# Tuning a minibinder against an Ideonella META domain protein

The target is a META domain-containing protein from Ideonella, possibly a single domain of it.

Target sequence: MEHRPLRGTYWKVVELGGAKVAVSDRVQEPHLNFSASELRVSGSSGCNRLMGSFEHQGAALKFGPLAGTRMACLEPALASQEQQIFTQLQRVRSYRIHGDDLALLDATGQVSLKLQSVMLR

The binder is a 90-residue minibinder that starts as: MLFSEKLERFEELLNEGFKKGYVSKEKYVELRNALNDLYDFKEKLGDEKGLKDEDLGKFLFVKKDGNKVIVIVEDEDGNIKIYEFKIKKQ

The two are predicted to dock like this:
């Protein structure tokens, strides 16, 4: 089975802390891109852009400070989901890829986020 | 002006317009999503074409056309470059 590389892949966020991400056409699809050329991560928490640095070595993965835009997230559920994305990303310490699926794991090995690659650009 | 500075200015103007009531809630959502798409596009240009923020700072025009983003830039030599990217959706 061929696994997607962590870097250079568009990763759609599908689960946060075991619950499915709410989908809405009122926000950008929550997603992460790990740059192929730099140790930079970028993406969207839905209402706002997120960006920052990351380190990885083997399966170890850790985000540096994350920043983003500061636009109003008008629906409370989407605002809560946005905050949870930032909170869960800060807990990540490792990752696992199986085919098109990416799991970001906390220090205990529990899944903080599940993501799915979208093969198109 | 650097491309990142143009995006920050876009965000500032959008937020101020919404706060002052010049931008409807529906238009705010639309433009917020457009701004977020432009950030994705900037990262794509950096990764796929090797363009830095300084190179992108001379962009002349950005248009969203359905699932596409069209960007027109002036490079260091004054040449006009046109980039077309498909926004990922299904």
């Amino acid at each position: 089975m061929e696994h997607r590389p962590l870097r250079g892949t568009y990763w759609k966020v599908v689960e946060l802390g075991g619950a499915k991400v709410a989908v809405s056409d009122r926000v950008q699809e929550p997603h992460l891109n790990f740059s192929a050329s730099e140790l930079r991560v970028s993406g969207s928490s839905g209402c706002n852009r997120l960006m920052g640095s990351f380190e990885h070595q083997g399966a170890a993965l850790k985000f540096g400070p994350l920043a983003g835009t500061r636009m109003a997230c008008l629906e409370p559920a989407l605002a809560s989901q946005e905050q949870q994305i930032f909170t869960q990303l800060q807990r990540v310490r490792s990752y696992r890829i199986h085919g098109d699926d990416l799991a970001l794991l906390d220090a205990t090995g529990q899944v903080s986020l599940k993501l799915q690659s979208v093969m198109l650009r | 002006m650097l491309f990142s500075e143009k995006l920050e200015r876009f965000e500032e103007l959008l937020n101020e317009g919404f706060k002052k009531g010049y931008v409807s809630k529906e238009k705010y959502v639309e433009l917020r999503n457009a701004l977020n798409d432009l950030y994705d596009f900037k990262e794509k240009l950096g990764d796929e074409k090797g363009l830095k923020d300084e190179d992108l700072g001379k962009f002349l025009f950005v248009k969203k056309d359905g699932n596409k983003v069209i960007v027109i830039v002036e490079d260091e030599d004054g040449n006009i470059k046109i980039y077309e990217f498909k926004i990922k959706k299904q």

The site combines strands and loops. The target's strands present His31, Ser42, Ser44 and Arg49, while its loops include Asp25 to Gln28, Gly46 to Asn48 and Thr69 to Leu74.

All structures and binding changes here are computed predictions, unconfirmed by measurement. Each round mutates the best design so far and is compared with it. Residues belong to the binder unless assigned to the target.

## Round 1: Glu43Ile

Q: Judge the Glu43Ile variant: does predicted binding drop?

A: Yes, it drops, so the starting design stays. Glu43, on helix 2, rests against target Ser42, whereas the variant cannot be placed reliably. This polar patch may suit a hydrophobic side chain poorly.

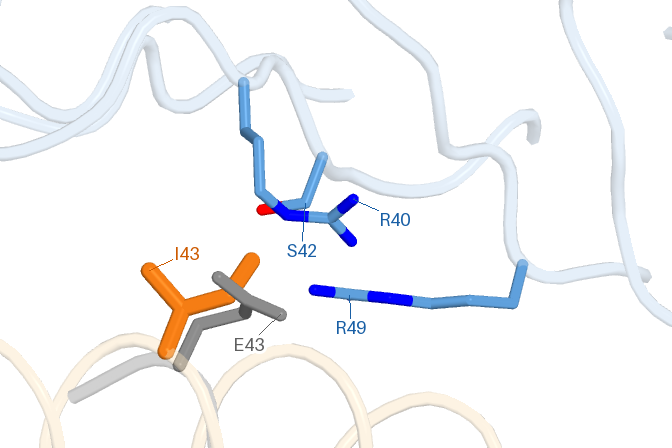
Glu43Ile overlaid on the earlier pose, with the old side chain gray, the new one orange, and target Arg40, Ser42 and Arg49 blue. These views use one predicted model apiece and draw its polar contacts as dashes; a bond that most other predictions lack is treated as absent in the text.

## Round 2: Asn36Leu

Q: If I introduce Asn36Leu, does modelled binding go down?

A: No, it goes up sharply, and Leu36 is carried forward. Asn36, on helix 2, touches target Gln28 and hydrogen-bonds to the backbone of target Cys47. Leucine gives up that bond but nestles among target Gln28, Cys47, Asn48, Arg49 and Met71, and its backbone bonds to target Gln28. Filling this hollow probably outweighs the lost bond. Elsewhere, Tyr28 reaches target Leu74, and Glu43 gains a salt bridge to target Arg49.

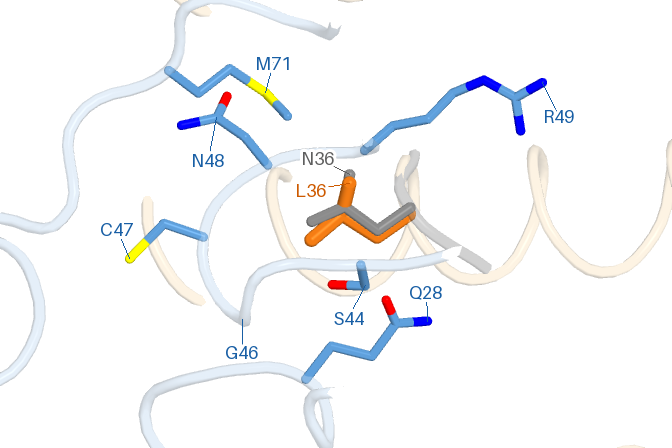
Asn36Leu among target Gln28, Cys47, Asn48, Arg49 and Met71.

## Round 3: Phe3Tyr + Glu43Asp + Lys44Arg + Gly46Glu

Q: Is this variant predicted to bind more tightly or more loosely than the best design so far?

A: More tightly, and all four mutations are kept. The shorter Asp43 retains glutamate's salt bridges to target Arg40 and Arg49 and now hydrogen-bonds to target Ser42. Further along helix 2, Arg44 grazes the target's C-terminus and Glu46 brushes target Arg40. Tyr3, on helix 1, makes no lasting contact. Meanwhile, Leu36 loses its backbone bond, and Lys42 nears the similarly charged target Arg49. No single mutation can take the credit.

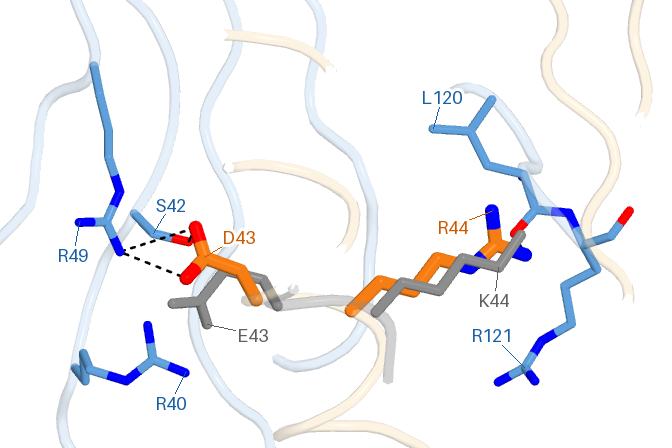
Glu43Asp + Lys44Arg with target Arg40, Ser42, Arg49, Leu120 and Arg121.

## Round 4: Arg44Phe

Q: What does Arg44Phe do to computed affinity?

A: It leaves it about unchanged, and Arg44 stays. Arginine only skims target Leu120 and Arg121, and phenylalanine finds no stable partner, so this position seems to contribute little.

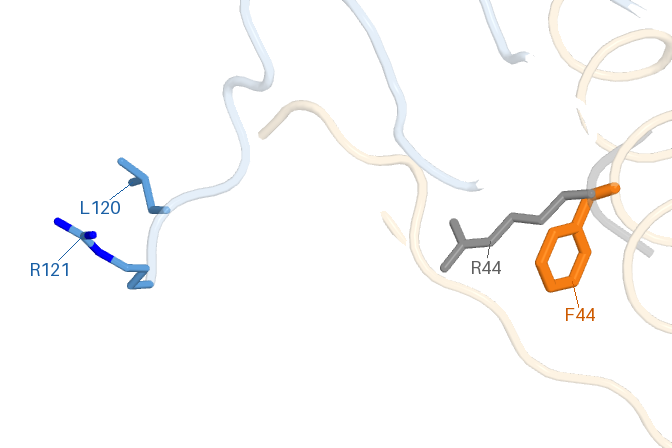
Arg44Phe with target Leu120 and Arg121.

## Round 5: Arg32Tyr

Q: Is Arg32Tyr a gain, a loss or neutral for predicted binding?

A: A large loss. Arg32, on helix 2, hydrogen-bonds to the target backbone at Arg26 and Ala72 while lying against target Cys47 and Met71. The tyrosine variant has no dependable placement. A rigid ring probably cannot bridge these loops as arginine's long chain and guanidinium group do.

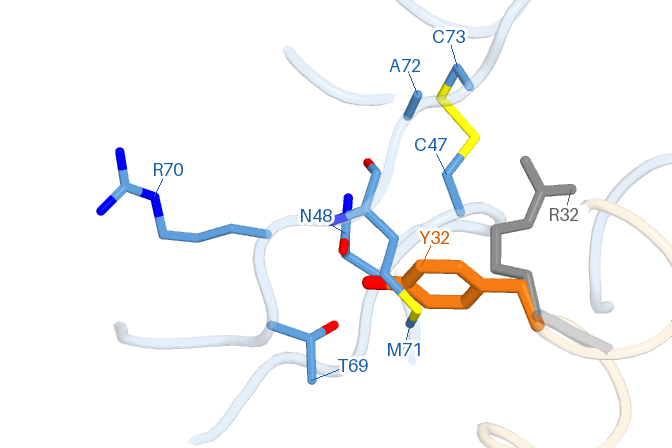
Arg32Tyr overlaid on the earlier pose, with target Cys47, Met71 and Ala72.

## Round 6: Leu36Gln

Q: After Leu36Gln, is the binder expected to bind more or less avidly?

A: Less avidly, it seems. Glutamine hydrogen-bonds to target Ser44 and the target backbone from Gly46 to Asn48, but gives up leucine's packing against target Arg49 and Met71. The new bonds may not repay the cost of stripping water from an amide.

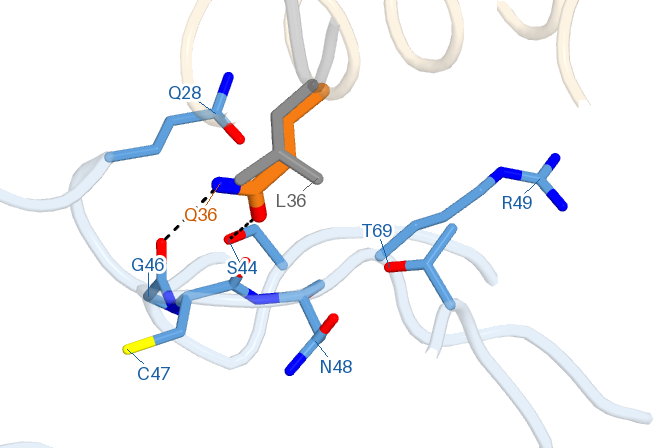
Leu36Gln with target Ser44, Gly46, Cys47 and Asn48.

## Round 7: Arg32His

Q: Judge the Arg32His variant: does modelled binding drop?

A: Yes, steeply. Histidine still touches target Cys47 and Met71 and bonds to the former's backbone, but the bonds to target Arg26 and Ala72 disappear. Asn15 also loses its bond to target Arg70. Histidine appears too short to span the loops.

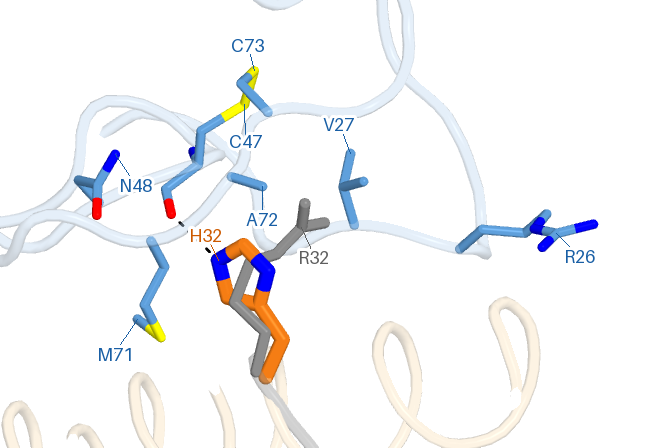
Arg32His with target Arg26, Cys47, Met71 and Ala72.

## Round 8: Phe18Lys

Q: If I introduce Phe18Lys, does predicted binding go down?

A: Yes, a long way. Phe18, on helix 1, leans on target Leu74, and with lysine no trustworthy arrangement emerges. A charge probably spoils this hydrophobic contact, though it might also disturb the binder's fold.

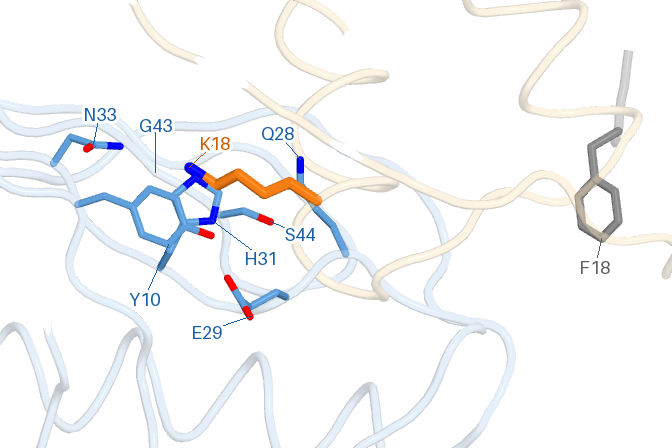
Phe18Lys overlaid on the earlier pose, with target Tyr10, Gln28 and His31.

## Round 9: Leu36Val

Q: Would you expect Leu36Val to bind more tightly or more loosely?

A: More loosely, by prediction. Valine keeps target Gln28 and Asn48 but no longer reaches target Cys47, Arg49 or Met71, and Asp40 loses its bond to target Gln28. Together with glutamine, this suggests that the hollow needs both reach and hydrophobicity.

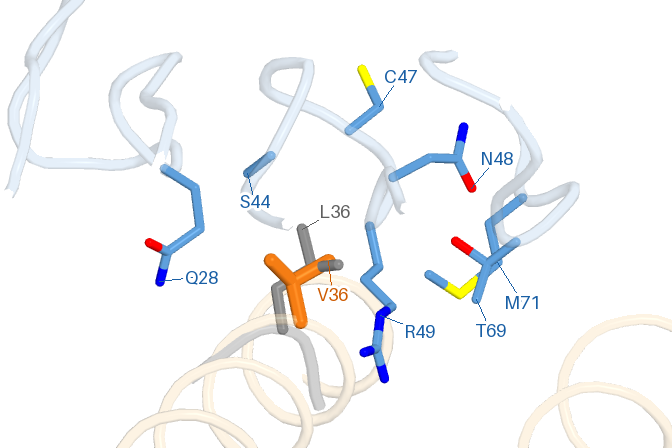
Leu36Val with target Gln28, Cys47, Asn48, Arg49 and Met71.

## Round 10: Glu11Gln

Q: What does Glu11Gln do to predicted affinity?

A: It leaves it much the same, and Glu11 stays. On helix 1, either side chain lies against target Thr69 and Met71 and hydrogen-bonds to the backbone of target Arg70. The charge therefore looks dispensable.

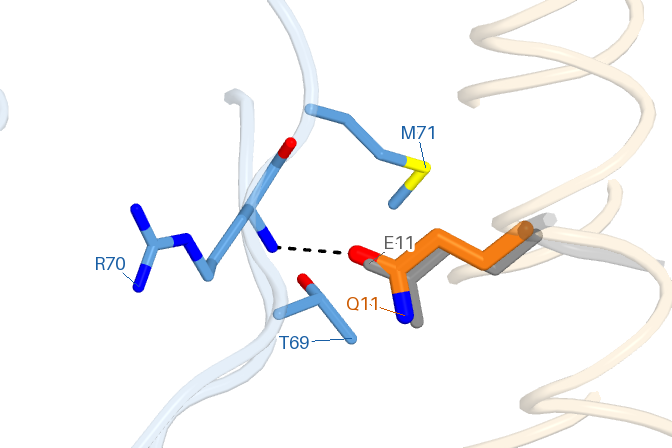
Glu11Gln with target Thr69, Arg70 and Met71.

## Round 11: Arg9Lys

Q: How would you label Arg9Lys for computed binding: gain, loss or neutral?

A: Gain, and Lys9 is carried forward. Neither side chain at this helix 1 position engages the target consistently, so the contacts do not explain the result.

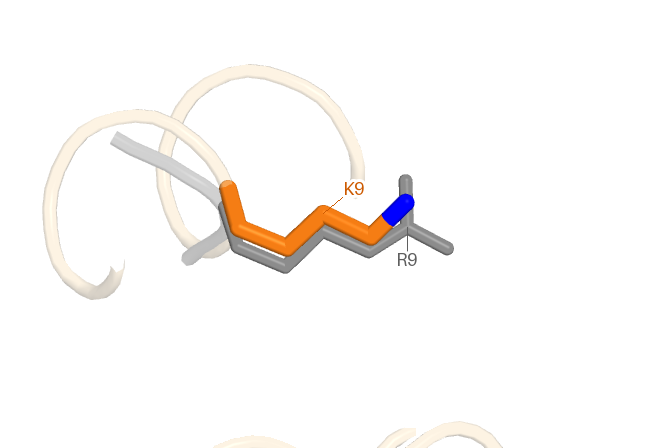
Arg9Lys, with no target residue near enough to draw.

## Round 12: Asn15Phe + Glu26Ile + Arg32Lys + Asp43Gln

Q: After these mutations, is modelled binding more or less avid?

A: Far less avid, it seems, and the binder's placement becomes uncertain. Glu26 has no regular partner, but Asn15 and Arg32 bond to the target backbone, and Asp43 pairs with target Arg49. Disrupting any of these polar links could contribute.

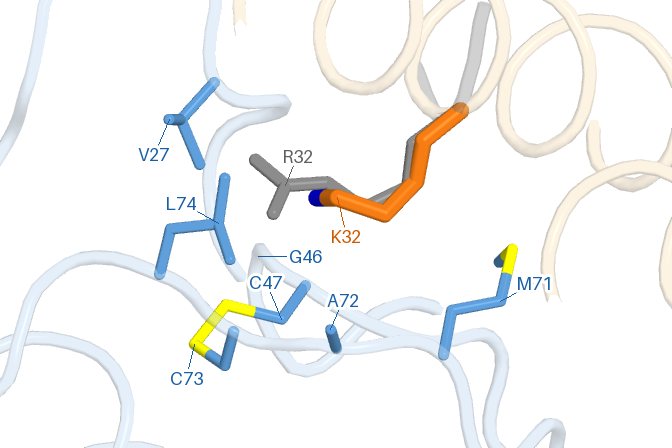
Arg32Lys with target Val27, Cys47, Met71 and Ala72.

## Round 13: Glu11Asp + Leu36Met + Asp40Glu + Glu76Leu

Q: Judge this combination: does predicted binding drop?

A: Yes, heavily. The shorter Asp11 loses the bond to target Arg70 and scarcely reaches target Thr69 and Met71. On helix 2, Glu40 keeps aspartate's bond to target His31 but not to target Gln28. Met36 preserves leucine's partners, and loop position 76 remains without a firm contact. Asn15 also lets go of target Arg70. Altered lengths at 11 and 40 are plausible causes, but neither is isolated.

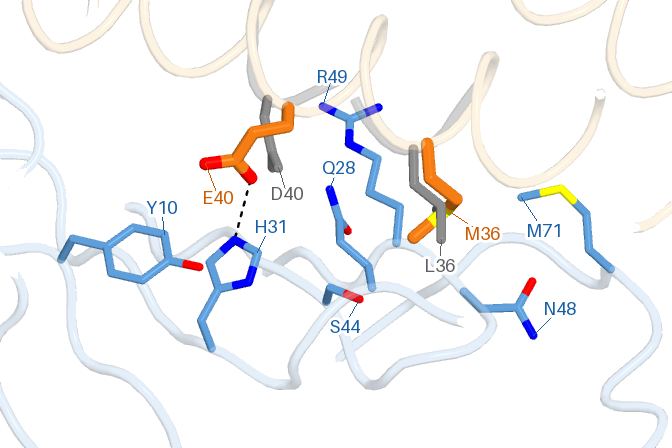
Leu36Met + Asp40Glu with target Gln28, His31, Arg49 and Met71.

## Round 14: Phe18Tyr + Lys25Glu + Arg32Phe + Asp40Ser

Q: If I introduce these together, does computed binding go down?

A: Yes, greatly, and no reliable complex emerges. Phenylalanine cannot make Arg32's hydrogen bonds, which fits the earlier losses there. However, Phe18 and Lys25 both touch target Leu74, and Asp40 bonds to target Gln28 and His31, so the blame may be shared.

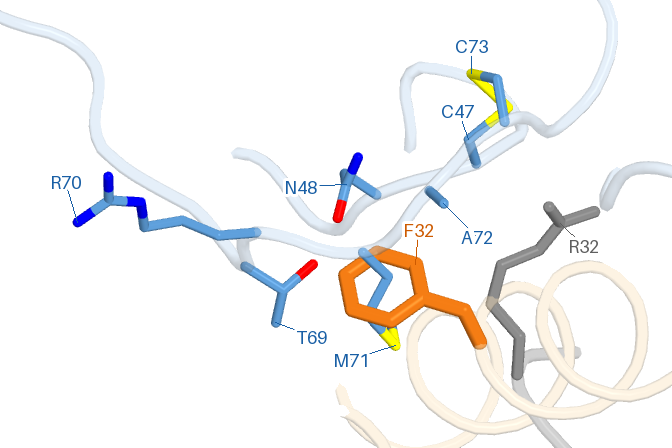
Arg32Phe overlaid on the earlier pose, with target Cys47, Met71 and Ala72.

## Round 15: Glu11Met

Q: Is Glu11Met predicted to bind more tightly or more loosely?

A: More loosely. Methionine still lies against target Thr69 and Met71 but loses the bond to the backbone of target Arg70. Since glutamine keeps that bond and is tolerated, a polar tip seems to be what matters.

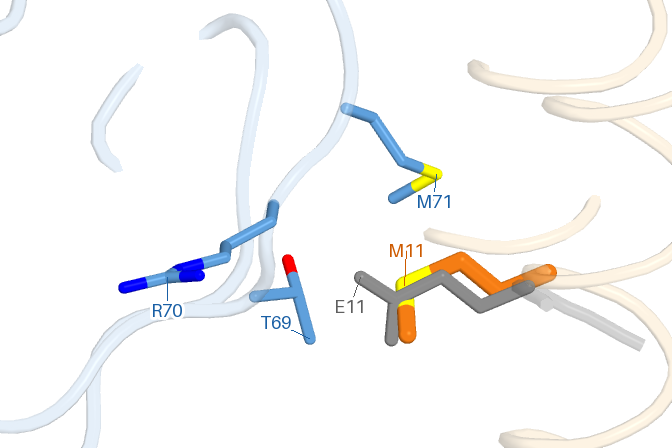
Glu11Met with target Thr69, Arg70 and Met71.

## Round 16: Lys25Asp

Q: What does Lys25Asp do to modelled affinity?

A: It lowers it. Both side chains touch target Leu74 from helix 2, so the contacts offer no clear explanation. Lysine's longer carbon chain may simply be a better neighbor for leucine.

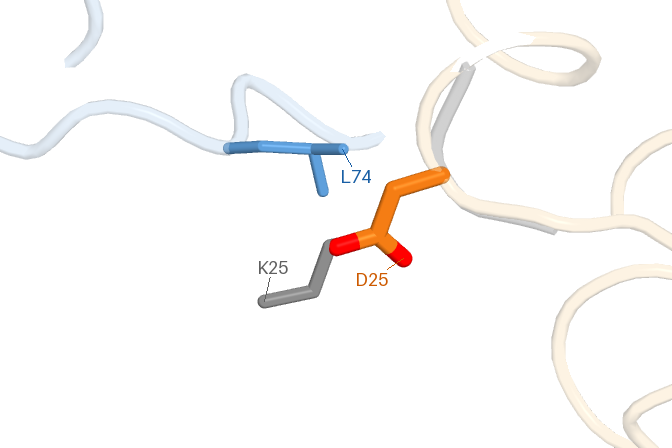
Lys25Asp with target Leu74.

## Round 17: Tyr28Ala + Arg32Lys + Asn33Gln + Arg44His

Q: Is this set a gain, a loss or neutral for predicted binding?

A: A large loss, leaving the complex poorly defined. On helix 2, alanine removes the Tyr28 side chain, which covers target Ala72 and Leu74, and lysine lacks Arg32's forked hydrogen-bonding tip. Asn33's contact with target Val27 may also suffer, while Arg44 has little to lose. These effects cannot be separated.

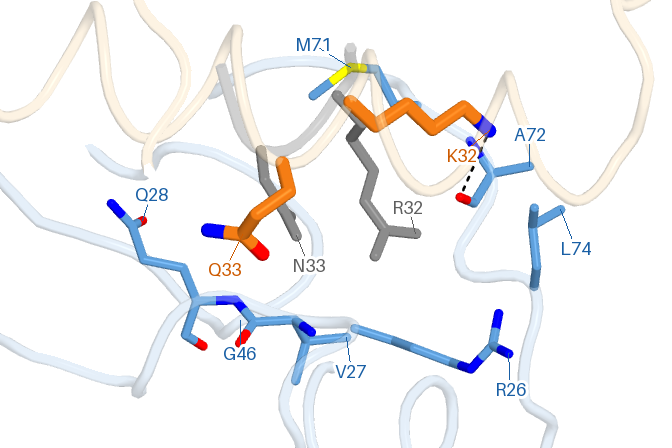
Arg32Lys + Asn33Gln with target Arg26, Val27, Met71 and Ala72.

## Round 18: Glu11Asp + Lys25Ile + Leu35Phe + Asp40Glu

Q: After these mutations, is binding expected to be more or less avid?

A: Much less avid, apparently, with no convincing placement. Glu11Asp + Asp40Glu recurs from round 13 and may again upset hydrogen bonds. Phenylalanine could also crowd target Met71, which Leu35 touches from helix 2, and Ile25 changes a neighbor of target Leu74. The cause remains open.

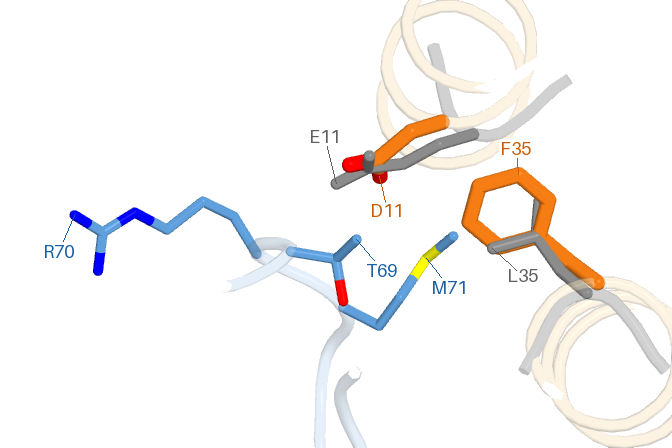
Glu11Asp + Leu35Phe with target Thr69, Arg70 and Met71.

## Round 19: Asn15Ser + Phe18Met + Arg32His + Asp37Met

Q: Judge this variant: does computed binding drop?

A: Yes, sharply. Met18 still meets target Leu74, but Ser15 loses the bond to target Arg70, as does Glu11, and Met37 loses aspartate's bond to target Gln28. His32 again bonds to target Cys47 instead of target Arg26 and Ala72. Arg32His alone causes a large predicted loss, so the others' share is unclear.

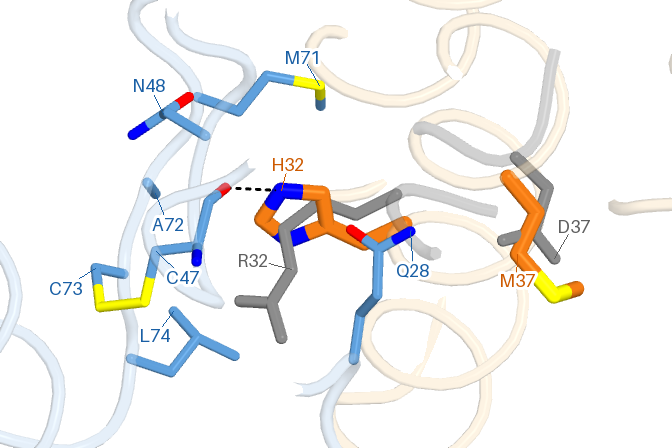
Arg32His + Asp37Met with target Gln28, Cys47, Met71 and Ala72.

## The resulting design

The best design overall comes from round 11 and carries Phe3Tyr + Arg9Lys + Asn36Leu + Glu43Asp + Lys44Arg + Gly46Glu. It is predicted to bind far better than the start, with a confidently modelled interface.

Final sequence: MLYSEKLEKFEELLNEGFKKGYVSKEKYVELRNALLDLYDFKDRLEDEKGLKDEDLGKFLFVKKDGNKVIVIVEDEDGNIKIYEFKIKKQ

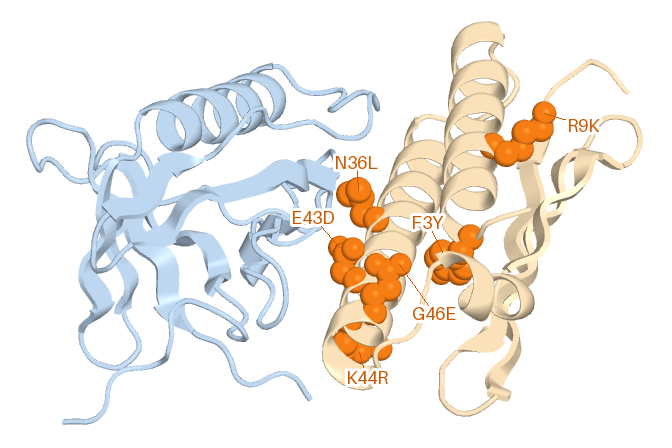
The final complex, with the target pale blue, the binder pale orange and the mutated side chains as orange spheres.

## What this target wants from a binder

The predictions favor an interface centered on helix 2. At position 36 they favor leucine, filling the hollow between target Gln28, Arg49 and Met71, over smaller valine or polar glutamine. At 32 they favor arginine, bridging the target backbone at Arg26 and Ala72. Every variant replacing it fares far worse.

Along the target's Thr69 to Leu74 loop, they favor a long hydrogen-bonding side chain at 11, either glutamate or glutamine, along with phenylalanine at 18 and lysine at 25. Asn15, Tyr28, Asp37 and Asp40 supply further modelled hydrogen bonds, though they are only mutated in combinations. Position 43 appears to suit an acid facing target Ser42 and Arg49.

The predictions argue against methionine at 11, lysine at 18, aspartate at 25 and isoleucine at 43. They also caution against trading snug packing at 36 for extra hydrogen bonds.